A nanobody against MazG, one candidate at a time

The starting design was a 121-residue nanobody (VHH) directed at the MazG nucleotide pyrophosphohydrolase from Cellulosilyticum. No experimental measurements were used: all structures and binding effects were computational predictions. Numbering runs sequentially along each chain, without an antibody scheme.

Target: MGLVELYQSYSEINRDYMTFIEETVSIDFKNNQPEEILQLLTQAKKGFEELIAASNEIELREADETNFKDLKYLLVDALFLAIDLLDFYKAGEEGRFKMRVLNHLNKKRRAEMFNEANQMGCPIKQM

Starting nanobody: EVQLVESGGGLVQPGGSLRLSCAASGRTFSLYIMGWFRQAPGKGRELVASISRIGTETYYPDSVEGRFTISRDNAKRMVYLQMNSLRAEDTAVYYCAASTSDDFITGYDYWGQGTQVTVSS

In silico complex, binder last:
Amino acid sequence: MGLVELYQSYSEINRDYMTFIEETVSIDFKNNQPEEILQLLTQAKKGFEELIAASNEIELREADETNFKDLKYLLVDALFLAIDLLDFYKAGEEGRFKMRVLNHLNKKRRAEMFNEANQMGCPIKQM
Amino acid sequence: EVQLVESGGGLVQPGGSLRLSCAASGRTFSLYIMGWFRQAPGKGRELVASISRIGTETYYPDSVEGRFTISRDNAKRMVYLQMNSLRAEDTAVYYCAASTSDDFITGYDYWGQGTQVTVSS
């Protein structure tokens, strides 16, 4: 698996993950069974662990080092979001869950606005 | 929740090939380990292939290793099973399944309705 394929896999897993948690927060947890939320977050956590493991097997060219470091940050960031959301949900702290999601989304929005203003060509900044 | 629909089954001669497809609906497909199972008449359901979430790891039992290949396309939400060098004993209903555990062999909770594969001269 090369760097582009790893990024595509991240994007596919992250899309399904973020779509689920955004919908869950938007409806204030009303249409989900607790077991469904726990299962989804556990599967997302395992998916990002799988991606991190795959990243350790990539043969990296020197030209790709900056993009790879950016992708590793995204993988770890997504993993810690899943860990935090699992912990908050198990503890019954839905308010902290919601705020953690909203802060994550705002961080990504600000990062995207910065990259667009600079118009730098980097596959990772499209995140 | 994932809904799974298999296709591509049919009648084939021994030594022939078939490709099964599994279409997934639902927004969480990429988060699951996926597998193919089969059930011959009067027998239990058995795993014949499984694949990791990002497609980098696969598992096959000895009975099909080297003849069957599982693959997935997360963008299209598809799982495939390429079956080569088919034998009469491969005759079964084939099921696509999604695992709710972190195990290639067990913990499959979402199932399709199945597609019939018949290997006969």

The nanobody sat across a largely helical surface. In CDR1, R27 formed a salt bridge with target E23, S30 hydrogen-bonded to target D16, and L31 lay against target I13, D16, L40 and A44. In CDR2, S52, R53 and I54 gathered around target E50, while T56 touched target M1. CDR3 reached target Q39, Q43 and K46. Each candidate was built on the best design so far, called the working design.

1. Relative to the starting design, L31Y/Y32V/D102R made the nanobody a far poorer predicted binder. Binder Y32 had hydrogen-bonded to target Q39, which a valine side chain cannot do, and binder D102 had paired with target K46, which arginine would tend to repel. Tyrosine also brought a hydroxyl into the partly greasy site of binder L31. No reliable pose emerged, so these remained possible explanations, and the candidate was dropped.

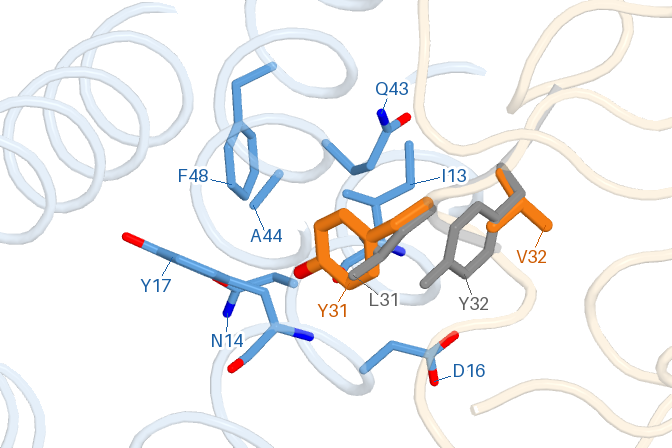
L31Y and Y32V overlaid on the earlier pose near target I13, D16, Y17, Q43 and A44, with old side chains gray, new ones orange and target residues blue. Only one of the repeated predictions is pictured each time, with dashes for its possible hydrogen bonds; the text counts only contacts that most of the models share.

2. Introduced into the starting design, L31Y/R53H/T56I produced a large loss in predicted binding. Binder R53 had formed a salt bridge with target E50 and a hydrogen bond to target Q43. Histidine, shorter and mostly uncharged, would struggle to do both. With no dependable model of the complex, however, its effect could not be separated from the changes at 31 and 56.

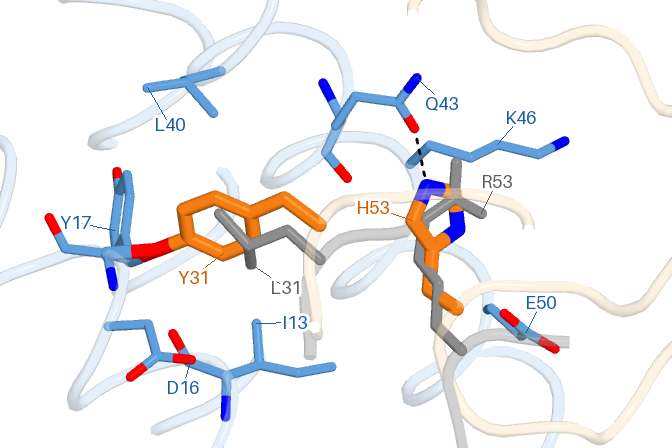
L31Y and R53H with target I13, D16, Y17, Q43, K46 and E50.

3. Checked in silico, R27Y/S30T looked like a binding upgrade. Binder Y27 traded the salt bridge with target E23 for a hydrogen bond and laid its ring against target T19 and F20. Binder T30 kept the hydrogen bonds to target D16 and packed against target E12 in place of bonding to its backbone. Elsewhere, binder L31 lost target L40 and binder Y110 lost its bond to target Q39. The added packing plausibly outweighed these losses, though neither substitution was tested alone. This became the working design.

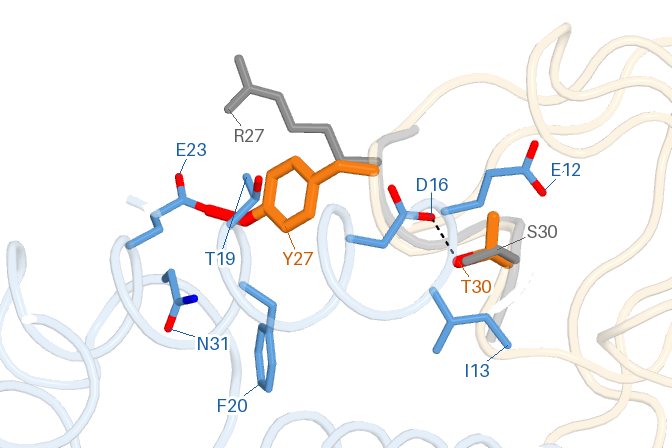
R27Y and S30T with target E12, I13, D16, T19, F20 and E23.

4. Compared with the working design, T30R/T100L/D102L gave a much weaker predicted binder, with no trustworthy pose. Binder T30 had fitted closely against target E12, I13 and D16, where arginine may have been too bulky despite its complementary charge. The two leucines removed polar groups from CDR3, where T100 had met target Q39 and Q43 and D102 had touched target K46. Any of the three could have contributed.

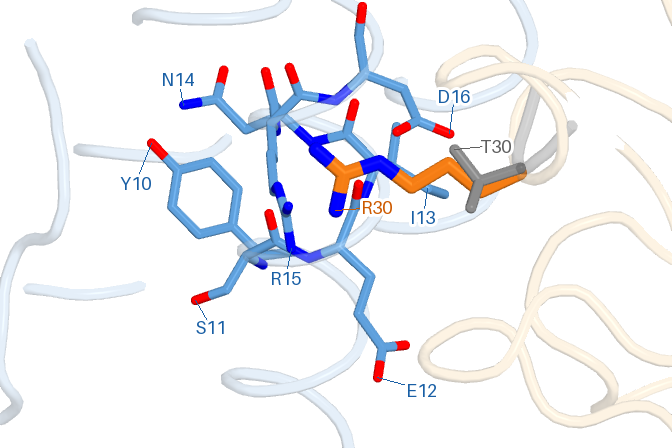
T30R overlaid on the earlier pose beside target E12, I13, R15 and D16.

5. Adding G55P/S101Y caused a steep fall in predicted binding. Binder G55 had made no lasting contact and S101 had only grazed target Q43, so lost contacts did not explain the result. Proline may have distorted the CDR2 turn, or tyrosine may have lacked room, but the candidate could not be placed with confidence.

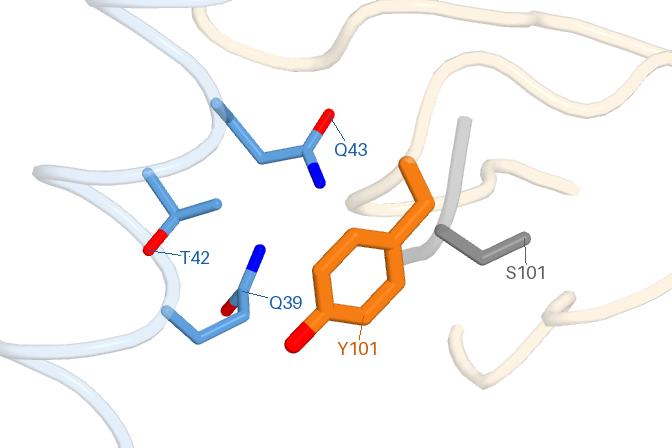
S101Y overlaid on the earlier pose near target Q39, T42 and Q43.

6. In the calculations, L31D/I54L/T56I looked like a major downgrade. Binder residues 31, 54 and 56 had touched target A44, the S9/E50/L51 patch and M1, respectively. The nanobody now sat differently, with D31 pairing with target R96, L54 against target D87 and I56 against target I83. An aspartate in a mostly nonpolar site near target D16 may have disfavored the original pose. The new salt bridge did not compensate, and the candidate was set aside.

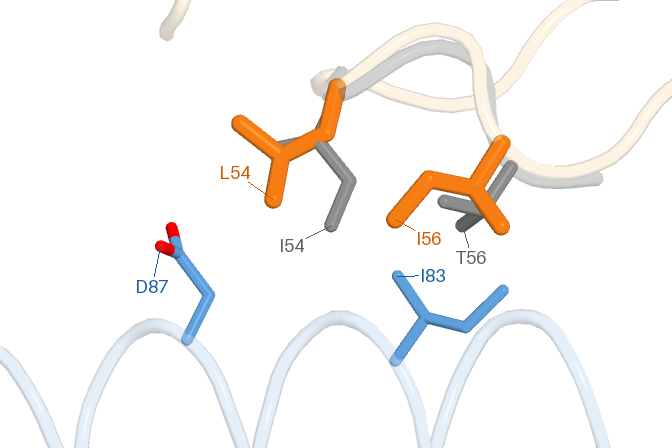
I54L and T56I with target I83 and D87, the earlier binder superimposed on the candidate.

7. Relative to the working design, T28F/S99Y made the nanobody a far poorer predicted binder. Binder T28 had packed against target L40, and S99 had brushed target Q43. The pose changed, leaving F28 without a stable partner and Y99 against target F80. One or both rings may have been too large for the original fit.

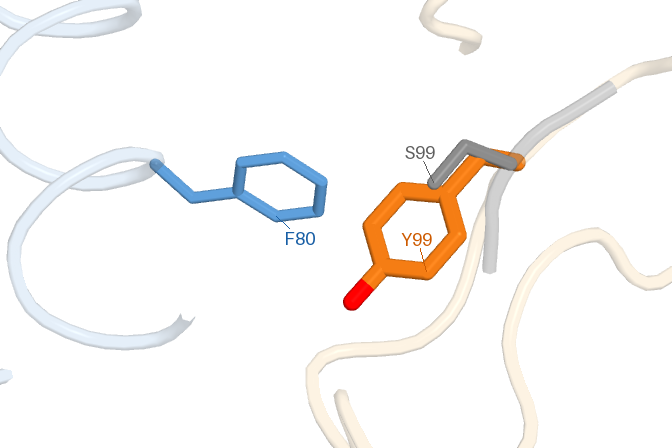
S99Y with target F80, the earlier binder superimposed on the candidate.

8. Introduced alone, L31F produced a gain in predicted binding. In the working design, binder L31 had reached only target A44, whereas phenylalanine packed against target D16, Y17, F20, L40 and A44. Its larger, nonpolar ring apparently filled a hollow between helices that leucine had left partly empty. Binder I54 also gained contact with target I13, the backbone of binder N74 bonded to target R15, and binder A75 met target E12. The substitution was carried forward.

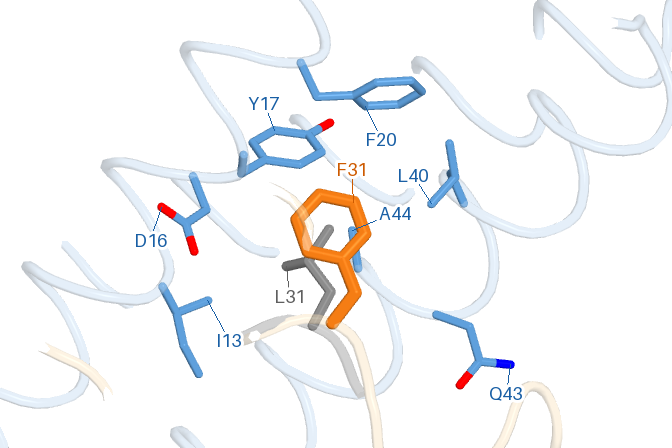
L31F among target I13, D16, Y17, F20, L40, Q43 and A44.

9. Checked computationally, S101E looked like a wash. Serine and glutamate both merely skimmed target Q43, suggesting that the added charge had found no partner. The working design kept S101.

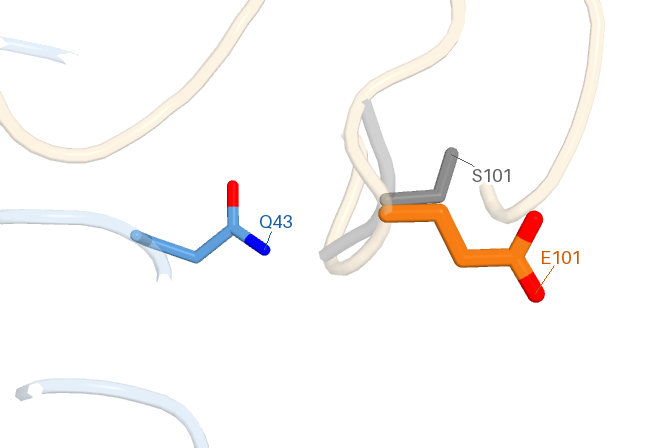
S101E beside target Q43.

10. Against the working design, S52N gave a roughly equivalent predicted binder. Asparagine packed against target E50, which serine had by then scarcely touched, and binder R53 gained contact with target G47. However, binder I54 lost target I13 and binder N74 lost its bond to target R15. Gains and losses seemed to cancel, and the substitution was not kept at this stage.

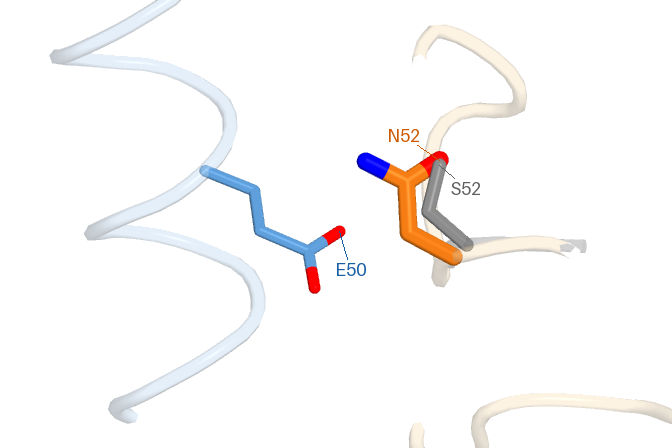
S52N beside target E50.

11. Introduced together, Y27K/S52N/T56W produced a gain in predicted binding. Binder T56 had touched only target M1, but tryptophan spread across target M1, E5, L6, A54 and I58 and hydrogen-bonded to target S9. Binder N52 now hydrogen-bonded to target E50, while K27 gave up the tyrosine's packing and restored a salt bridge with target E23. Binder R53 gained target G47, although the binder's T30, I54 and N74 lost contacts with target I13, S9 and R15, respectively. Since S52N alone had been neutral, the broad indole contact was an appealing explanation, but no candidate isolated it. All three entered the working design.

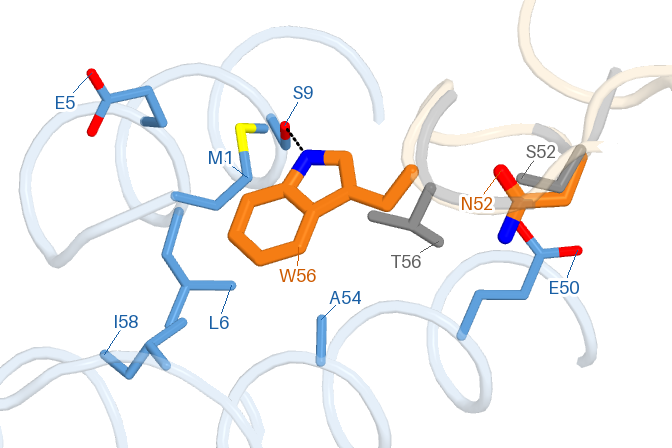
T56W and S52N with target M1, E5, L6, S9, E50, A54 and I58.

12. When modelled, T30R/F31G looked like a severe downgrade and yielded no convincing pose. Glycine removed the binder ring that had sat among target Y17, F20, L40 and A44, and arginine replaced the compact threonine bonded to target D16. Both candidates containing T30R had fared badly, but each had other changes too.

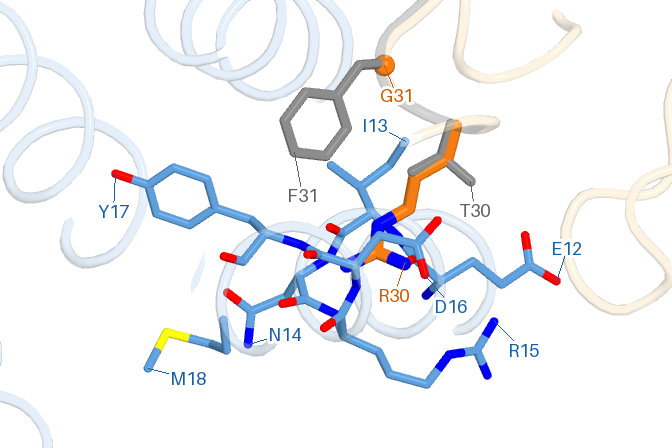
T30R and F31G overlaid on the earlier pose near target E12, I13, D16 and Y17.

13. Relative to the working design, F31Y/Y32L/D102E made a far poorer predicted binder, whose position was uncertain. Tyrosine added a hydroxyl that the hollow around binder F31 may not have accommodated, and leucine could not keep binder Y32's hydrogen bond to target Q39. Glutamate preserved the charge that had paired binder D102 with target K46, but its extra length might have worsened repulsion from target E50. As before, tyrosine at 31 was not tested alone.

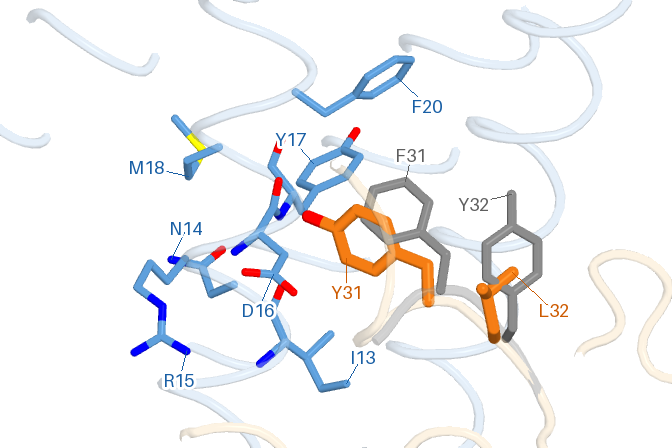
F31Y and Y32L overlaid on the earlier pose near target I13, D16, Y17 and F20.

14. Introducing F31H/R53K produced a large loss in computed binding, and no pose could be trusted. Histidine offered a smaller, more polar ring than binder F31. Lysine retained a positive charge but lacked the branched head with which binder R53 had engaged both target Q43 and E50. Either change could have mattered.

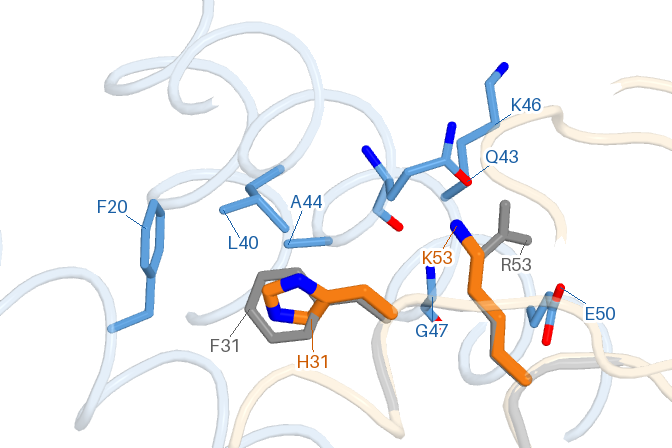
F31H and R53K with target F20, L40, Q43, A44, K46 and E50.

15. Checked in silico, F31T looked like a major downgrade, with no reliable pose. Here the loss belonged to a single substitution. Small, polar threonine presumably could not replace the packing of binder F31 against target D16, Y17, F20, L40 and A44.

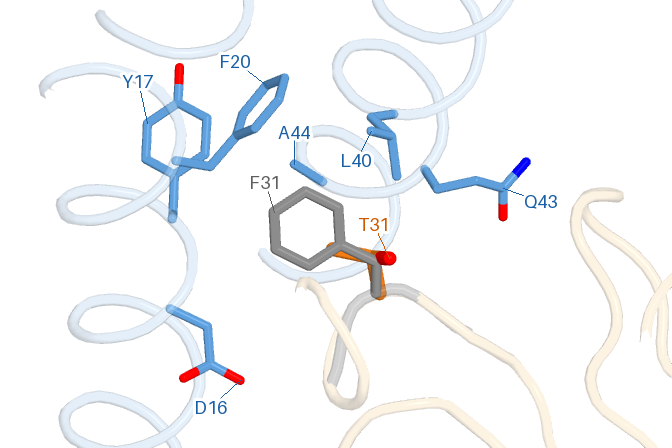
F31T overlaid on the earlier pose among target D16, Y17, F20, L40, Q43 and A44.

The best design was candidate 11, which carried R27K/S30T/L31F/S52N/T56W relative to the start. It was predicted to bind far better than the starting nanobody, and its interface was modelled with confidence.

Final nanobody: EVQLVESGGGLVQPGGSLRLSCAASGKTFTFYIMGWFRQAPGKGRELVASINRIGWETYYPDSVEGRFTISRDNAKRMVYLQMNSLRAEDTAVYYCAASTSDDFITGYDYWGQGTQVTVSS

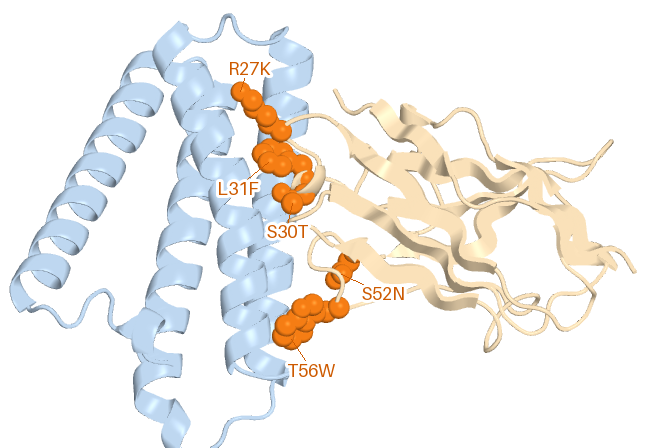
The final complex, with the target pale blue, the binder pale orange and the side chains that differ from the start as orange spheres.

For this target, the predictions favored a large, nonpolar ring at binder position 31, in the hollow lined by target Y17, F20, L40 and A44. This was the best-supported preference: phenylalanine beat leucine, and threonine fared far worse. With less direct evidence, they favored tryptophan at binder 56 over the target's M1/L6/A54/I58 patch and a small hydroxyl-bearing residue at binder 30 beside target D16. Binder 27 accepted a positive charge or tyrosine facing target E23, and binder 52 accepted serine or asparagine facing target E50.

The predictions also favored keeping the binder's R53 and I54 at target E50, Y32 at target Q39 and D102 at target K46, although these were only ever changed in combination. Small or polar residues at binder 31 were best avoided, as, more tentatively, were arginine at 30, proline at 55 and bulky rings at 28, 99 and 101.